# Shaping an antibody against a bacterial restriction endonuclease domain-containing protein

Target sequence: MEIAASIAPEICVEIISEGNTKKEMEIKKLLYLEAKAIEVWFCEESGTMRFFNQQGELKQSLLVPDFPKQVKR

Starting antibody Fv: VH: QVQLPESGPRLVKPSETLSLTCSVSGESISTSNRAWTWIRQHPGKGLEWIGNIHHTGSTDYSPSLKTRLTISIDTSKNQFYLRLNSATAADTAVYYCARGLAFYRNGEFLFFGVDVWGQGTTVTVSS VL: DIVMTQSPLSLPVTPGEPASISCRSSQSLQNSEGIINFDWYLQKPGQSPQLLIYLVKRLDSGVPDRFSGSGSGTYFTLKISRVEAEDVGVYYCMQSLQLPPTFGQGTKVEIK

Predicted structure:
Amino acid sequence: MEIAASIAPEICVEIISEGNTKKEMEIKKLLYLEAKAIEVWFCEESGTMRFFNQQGELKQSLLVPDFPKQVKR
Amino acid sequence: QVQLPESGPRLVKPSETLSLTCSVSGESISTSNRAWTWIRQHPGKGLEWIGNIHHTGSTDYSPSLKTRLTISIDTSKNQFYLRLNSATAADTAVYYCARGLAFYRNGEFLFFGVDVWGQGTTVTVSS
Amino acid sequence: DIVMTQSPLSLPVTPGEPASISCRSSQSLQNSEGIINFDWYLQKPGQSPQLLIYLVKRLDSGVPDRFSGSGSGTYFTLKISRVEAEDVGVYYCMQSLQLPPTFGQGTKVEIK
């Protein structure tokens, strides 16, 4: 499953690797939201999912509420 | 961990070319959203941006240095380079390479500063 | 070029006291979409600069929460709530909204 690329304009997904810094990922998130993404998802190296919208970080996706917080990578 | 050691001659004679190498370790120099950056620090003064090169070979140069400046990249060696022609005493500085963040949008790279710095190398331009 | 002006240029402190550094830009750093390309870097004695705060207020990884950043438009502030000995060094602000990116002159923070 490829999570690093945008799946749809509504949801943009990034797979985080060891070389990605906090600054880089925060900037990507802001650029996706500026380009009208509704949600941005980060898949951490551990498989932990983080979900964001214009208001901030979400405990779970509002667009896909059943998506797990943990995935296999 | 990403590391960016600088190397090159410590002493450059006036009118000669200042040449430095940045050796990137810990990631590929071809990684997306990178601007490989040169910054210098003059004695007793602050920091001055010199220029960026992206993995595509696209460059941005300081307007004050542009006519003397070449930045190049060699992806097979995972290195990028600084050449500053016609050196003068004003070019005496500590030179840093750095990893910058840049994102391509609407036909141009947006630069968001740097997040990793090399250790710096002192270059003196003197007879 | 956008000129970045820091104040003060020298800031002697006693450990445990607060510290505040300002940076003013010669033009607004806010783009039409609200992103502000403004960072703070710290250069500890004998070291390279390191990223401290990005996008005005966001702390880089490993930066203690006694550091905070704020500001908008042309006026930005870095604060340390309780200075520790490891916080000494020269603090630089930087804008990257326009080429060339430019730095402030630096603020030297040192123990009295």
């Amino acid at each position: 499953m490829e999570i690093a690329a945008s799946i749809a304009p509504e949801i943009c997904v990034e797979i985080i690797s060891e070389g990605n810094t906090k600054k880089e990922m925060e900037i990507k998130k802001l650029l996706y939201l500026e380009a009208k993404a509704i949600e941005v998802w980060f898949c951490e190296e551990s498989g932990t999912m983080r979900f964001f919208n214009q208001q901030g970080e979400l405990k779970q996706s509002l667009l896909v509420p059943d998506f797990p917080k943990q995935v296999k990578r | 961990q990403v590391q960016l050691p600088e190397s090159g001659p410590r002493l450059v004679k006036p009118s000669e070319t200042l040449s430095l190498t940045c050796s990137v370790s810990g990631e590929s120099i071809s990684t997306s959203n990178r601007a490989w950056t040169w910054i210098r620090q003059h004695p007793g003064k602050g920091l001055e941006w010199i220029g960026n090169i992206h993995h595509t070979g696209s460059t941005d140069y300081s307007p004050s240095l542009k006519t003397r400046l070449t930045i190049s990249i060699d992806t097979s060696k995972n290195q990028f380079y600084l050449r500053l022609n016609s050196a003068t005493a004003a070019d005496t500085a500590v030179y840093y390479c750095a990893r910058g963040l840049a994102f391509y949008r609407n036909g141009e790279f947006l630069f968001f500063g740097v997040d990793v710095w090399g250790q710096g190398t002192t270059v003196t331009v003197s007879s | 070029d956008i000129v970045m002006t820091q104040s003060p240029l020298s800031l002697p402190v006693t450990p445990g006291e607060p510290a505040s550094i300002s940076c003013r830009s010669s033009q607004s750093l806010q783009n039409s979409e609200g992103i502000i390309n403004f960072d703070w870097y710290l250069q500890k004695p004998g070291q390279s600069p390191q990223l401290l705060i990005y996008l005005v207020k966001r702390l880089d990884s490993g930066v203690p929460d006694r550091f905070s950043g704020s500001g908008s438009g042309t006026y930005f502030t870095l604060k340390i709530s309780r200075v520790e000995a490891e916080d000494v060094g020269v603090y630089y602000c930087m804008q990257s909204l326009q080429l060339p990116p430019t730095f402030g002159q630096g603020t030297k923070v040192e123990i009295k």

The site is mostly helical, mixing the target's charged Lys22, Lys23, Glu24, Glu26, Lys28 and Glu34 with hydrophobic Ile27 and Leu31, beside a loop carrying Gly19 and Thr21. Binder residues are marked HC (heavy chain) or LC (light chain), numbered sequentially along each; unmarked residues are the target's. All structures and binding outcomes here are computed rather than measured.

## Step 1

Do HC R105F and LC F38L raise, lower or preserve binding?

Prediction: They preserve it, and the starting design remains the running best. HC Arg105 forms a salt bridge with Glu34, whereas phenylalanine lies against Ile3, Leu31, Glu34 and Ala35. The new packing plausibly offsets the lost charge pair. LC position 38 makes no lasting target contact either way.

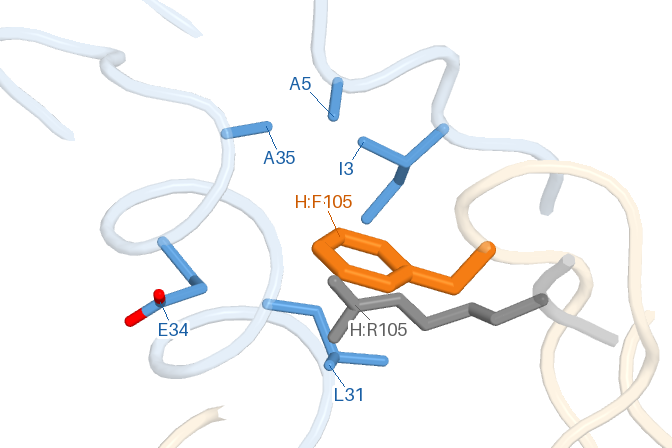
HC R105F, with the old side chain gray, the new one orange, and target Ile3, Ala5, Leu31, Glu34 and Ala35 blue. The close-ups each come from a single predicted structure, whose polar contacts are dashed; the text follows the consensus of the predictions, so the two can differ.

## Step 2

Do LC Y54V and LC S61A compromise binding relative to the running best?

Prediction: Yes, severely, and both are dropped. LC Tyr54, a framework residue, rests against Lys22, Lys23 and Glu26, while LC Ser61 only grazes Lys22. The variant cannot be placed reliably on the target. Valine may be too short to replace the ring, though neither mutation is tested alone.

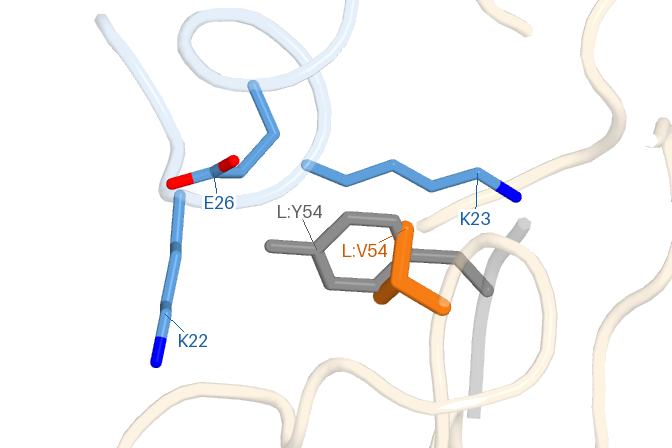
LC Y54V beside target Lys22, Lys23 and Glu26.

## Step 3

How do HC F112S and LC D39E rate as changes to binding?

Prediction: Neutral, most likely, and neither is kept. Serine loses HC Phe112's packing against Ile27 and Leu31 but retains its backbone hydrogen bond to Lys23, which needs no ring. LC Glu39, acidic like the aspartate it replaces, maintains the salt bridge with Lys23.

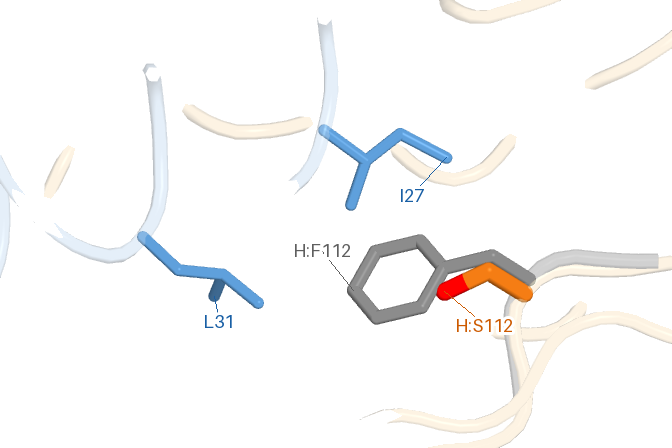
HC F112S beside target Ile27 and Leu31.

## Step 4

Is the antibody a worse binder after HC V114I and LC L55T?

Prediction: No, it binds about the same, so the running best stands. HC Val114 only brushes Lys23, whereas HC Ile114 hydrogen-bonds to it through the backbone. Meanwhile, the smaller threonine gives up most of LC Leu55's contact with Ile27. Gain and loss may cancel.

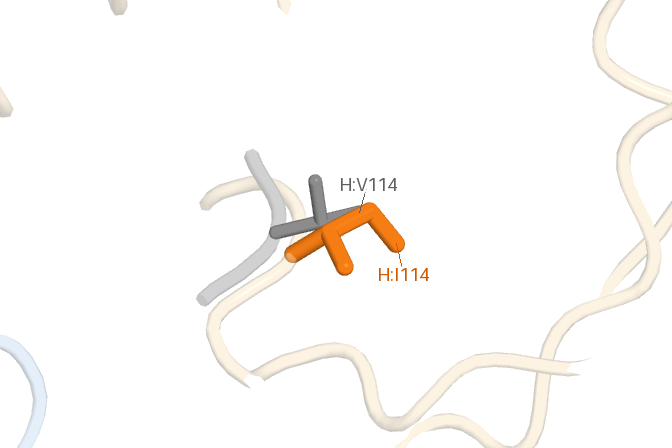
HC V114I, with no target residue near enough to draw.

## Step 5

Do LC Q30L and LC P101I hurt or help binding?

Prediction: Neither, and they are set aside. Both positions lack steady contact with the target before and after, so the new hydrophobic side chains probably have nothing there to grip.

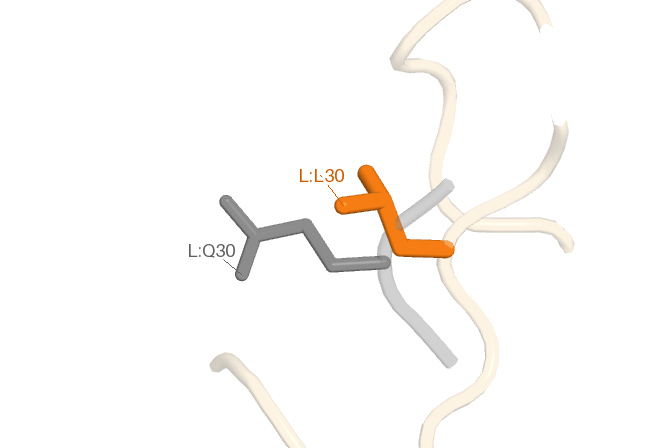
LC Q30L, with no target residue within drawing range.

## Step 6

Would swapping the running best for the HC L101I and HC G113A variant improve our hit?

Prediction: No, it is a lateral change and is not adopted. Isoleucine keeps HC Leu101's contacts with Lys23 and Glu24 and adds Ile27, while HC position 113 still just skims Lys23. The binder shifts, gaining a hydrogen bond to Glu24 but losing others to Gly19, Thr21 and Lys23, apparently an even trade.

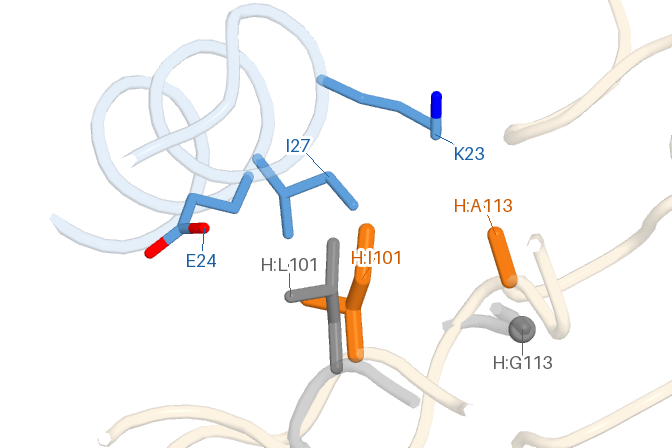
HC L101I and HC G113A near target Lys23, Glu24 and Ile27.

## Step 7

Do HC E27R and HC F103M raise, lower or preserve binding?

Prediction: They preserve it, leaving the running best unchanged. Methionine, also large and nonpolar, covers Ile27, Lys28 and Leu31 as HC Phe103 does. HC Glu27 scarcely reaches Gly19, whereas arginine hydrogen-bonds to the Glu18 backbone. Hydrogen bonds to Gly19 and Thr21 disappear elsewhere, perhaps offsetting that gain.

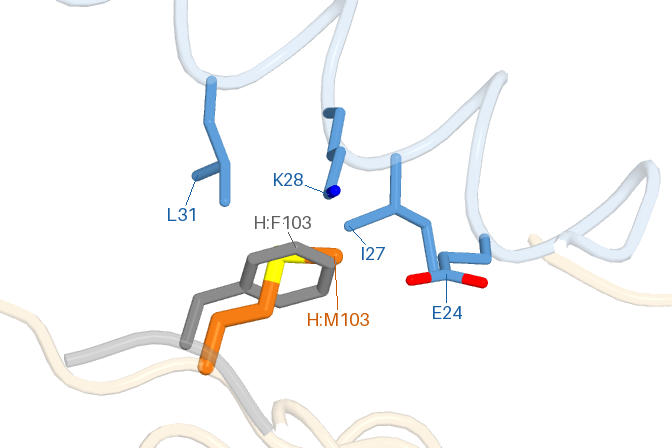
HC F103M among target Glu24, Ile27, Lys28 and Leu31.

## Step 8

Do LC Y54F and LC R58L compromise binding relative to the running best?

Prediction: No, they improve it, and this becomes the running best. LC Phe54 keeps tyrosine's contacts with Lys22, Lys23 and Glu26, so the hydroxyl seems dispensable. LC Arg58 pairs with Glu26 but sits near positively charged Lys29; leucine simply packs against Glu26. Relief of that repulsion may outweigh the lost salt bridge, although the two mutations' effects cannot be separated.

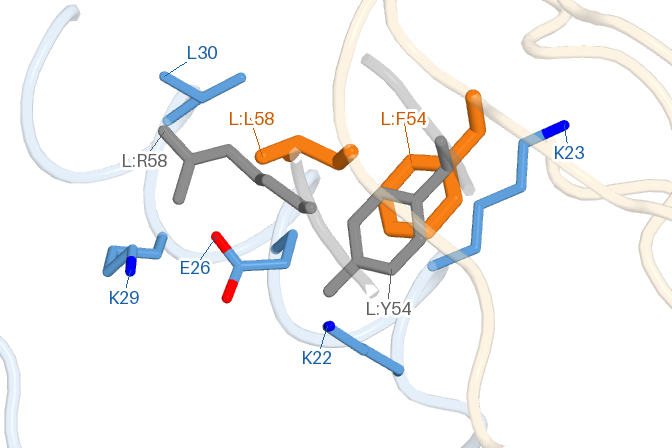
LC Y54F and LC R58L with target Lys22, Lys23, Glu26, Lys29 and Leu30.

## Step 9

How do HC V114Q and LC F54D rate as changes to binding?

Prediction: Very harmful, most likely, and both are discarded. In the running best, the HC Val114 backbone hydrogen-bonds to Lys23, and LC Phe54 covers Lys22, Lys23 and Glu26. No dependable complex emerges for the variant. Aspartate removes the ring and could repel Glu26, but the glutamine may contribute too.

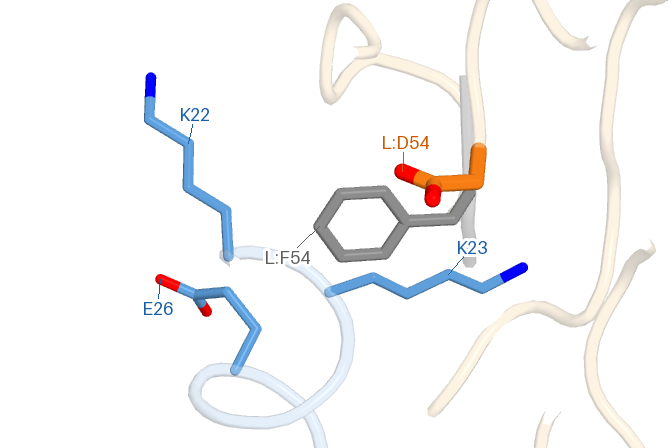
LC F54D beside target Lys22, Lys23 and Glu26.

## Step 10

Is the antibody a worse binder after HC R34L and HC R105F?

Prediction: No, it binds better, and both carry forward. Leucine abandons HC Arg34's salt bridge with Glu24 and makes no steady contact, but HC Arg99 takes over the pairing. HC Phe105 exchanges arginine's salt bridge with Glu34 for packing against Leu31, Glu34 and Ala35. Since HC R105F also belongs to the neutral pair in step 1, any benefit from it seems to depend on context.

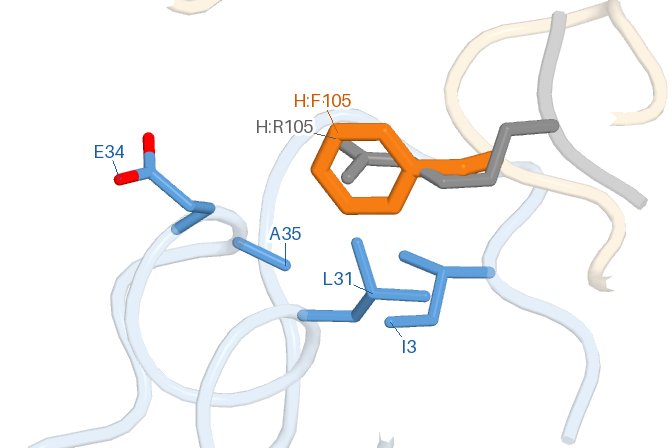
HC R105F near target Ile3, Leu31, Glu34 and Ala35.

## Step 11

Do HC L101M and HC D115P hurt or help binding?

Prediction: They hurt it badly and are rejected. HC Leu101 rests on Lys23 and Glu24, while HC Asp115 hydrogen-bonds to Thr21 and touches Lys23. The variant's placement is too uncertain to assign contacts. Proline lacks a polar side chain and may distort the CDR-H3 loop, though methionine's part is unknown.

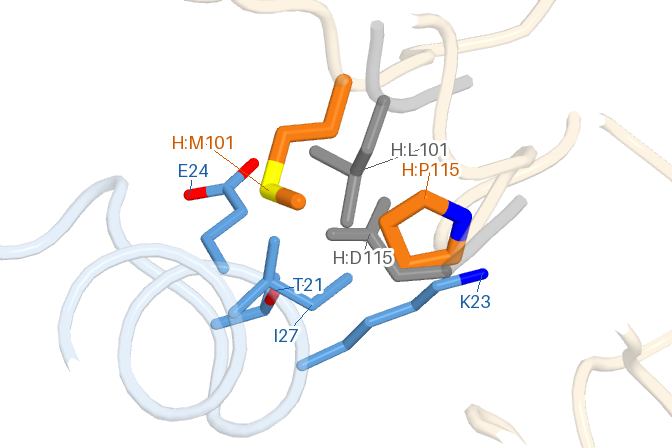
HC L101M and HC D115P with target Thr21, Lys23, Glu24 and Ile27.

## Step 12

Would swapping the running best for the HC N33Y and LC E33Y variant improve our hit?

Prediction: Yes, it is an improvement and takes over as the running best. HC Asn33 hydrogen-bonds to the Met1 backbone; tyrosine instead packs against Glu24 and Lys28 and hydrogen-bonds to both. LC Glu33 holds a negative charge near Glu34, where tyrosine offers an uncharged ring to lean on. Added contact and reduced repulsion could both contribute.

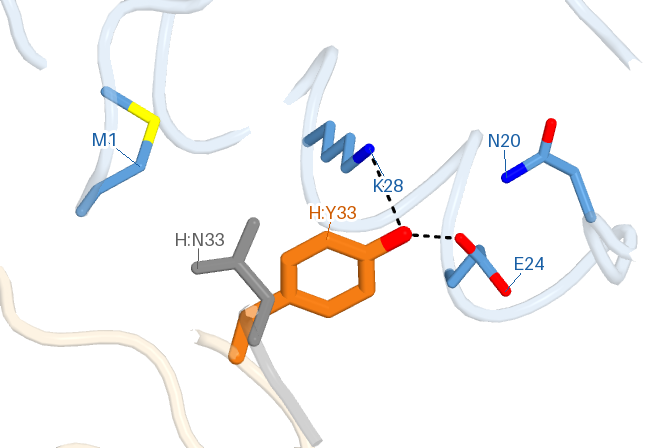
HC N33Y near target Met1, Asn20, Glu24 and Lys28.

## Step 13

Do HC Y104R and HC F112H raise, lower or preserve binding?

Prediction: They lower it sharply, and neither is kept. HC Tyr104 lightly touches Met1 and Glu2; HC Phe112 contacts Ile27 and bonds to Lys23 through its backbone. The variant has no trustworthy bound arrangement. Because serine is tolerated at HC position 112 in step 3, losing phenylalanine's packing does not explain this, and the cause remains open.

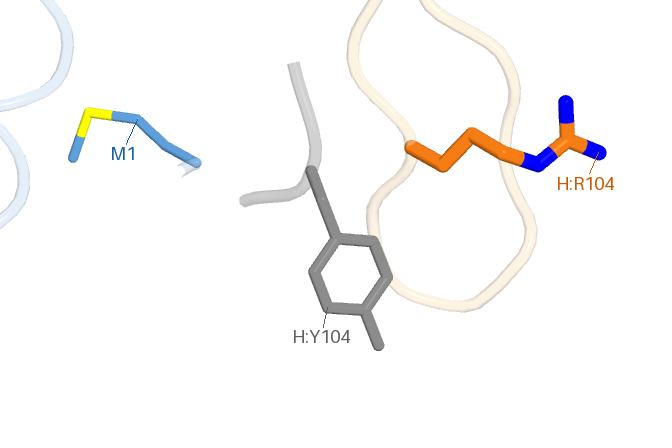
HC Y104R, overlaid on the earlier design's pose, near target Met1.

## Step 14

Do HC R99I and LC Y33W compromise binding relative to the running best?

Prediction: Yes, they compromise it, so the running best stays. Isoleucine loses HC Arg99's salt bridge with Glu24 and finds no steady replacement contact. LC Trp33 lies against Glu34 as tyrosine does, making the lost charge pair the likelier cause.

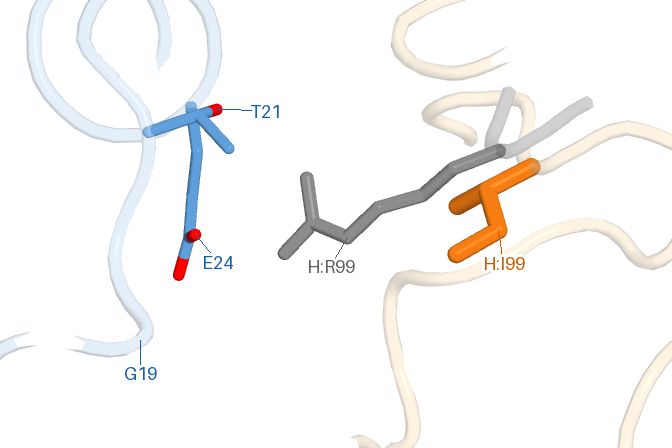
HC R99I near target Gly19, Thr21 and Glu24.

## Step 15

How do HC R99S and LC F54S rate as changes to binding?

Prediction: Strongly harmful, most likely, and both are dropped. HC Ser99 loses the salt bridge with Glu24, and LC Ser54 retains Lys23 but no longer reaches Lys22 or Glu26. The binder shifts, and HC Tyr33 lets go of Glu24. Shrinking both side chains probably removes two supports at once.

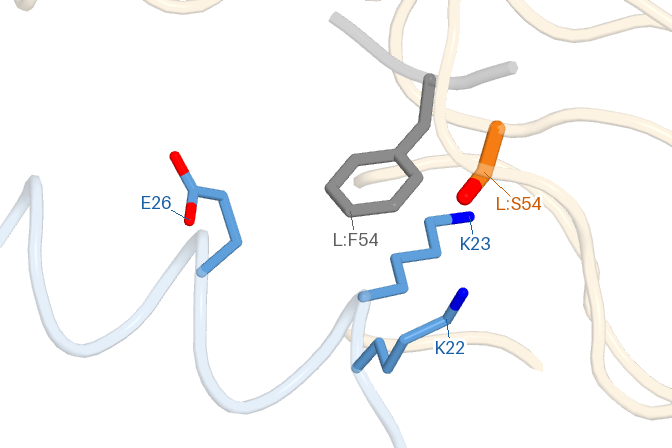
LC F54S beside target Lys22, Lys23 and Glu26.

## What the target wants

The overall best is the step 12 design, predicted to bind far better than the start. It carries HC N33Y, HC R34L, HC R105F, LC E33Y, LC Y54F and LC R58L.

Final sequence: VH: QVQLPESGPRLVKPSETLSLTCSVSGESISTSYLAWTWIRQHPGKGLEWIGNIHHTGSTDYSPSLKTRLTISIDTSKNQFYLRLNSATAADTAVYYCARGLAFYFNGEFLFFGVDVWGQGTTVTVSS VL: DIVMTQSPLSLPVTPGEPASISCRSSQSLQNSYGIINFDWYLQKPGQSPQLLIFLVKLLDSGVPDRFSGSGSGTYFTLKISRVEAEDVGVYYCMQSLQLPPTFGQGTKVEIK

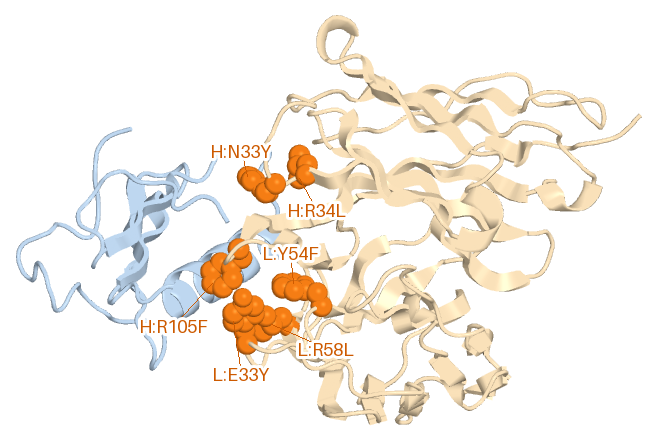
The final complex, with the target pale blue, the binder pale orange, and side chains that differ from the start as orange spheres.

Mutations come in pairs here, so individual preferences are inferences. The predictions favor an aromatic ring at LC position 54, spanning Lys22, Lys23 and Glu26. Lys23 is further held by an acid at LC position 39 and the backbones of HC Phe112 and HC Val114. Around Glu24, they favor HC Arg99 for charge pairing, HC Tyr33 for hydrogen bonding and packing, and leucine or isoleucine at HC position 101.

Large nonpolar side chains at HC positions 103 and 105 suit the patch around Ile27, Leu31 and Ala35. Uncharged LC Tyr33 and LC Leu58 avoid placing like charges near Glu34 and Lys29.

The predictions disfavor small or acidic residues at LC position 54, leaving Glu24 without a positive partner, and two CDR-H3 combinations: HC L101M with HC D115P, and HC Y104R with HC F112H.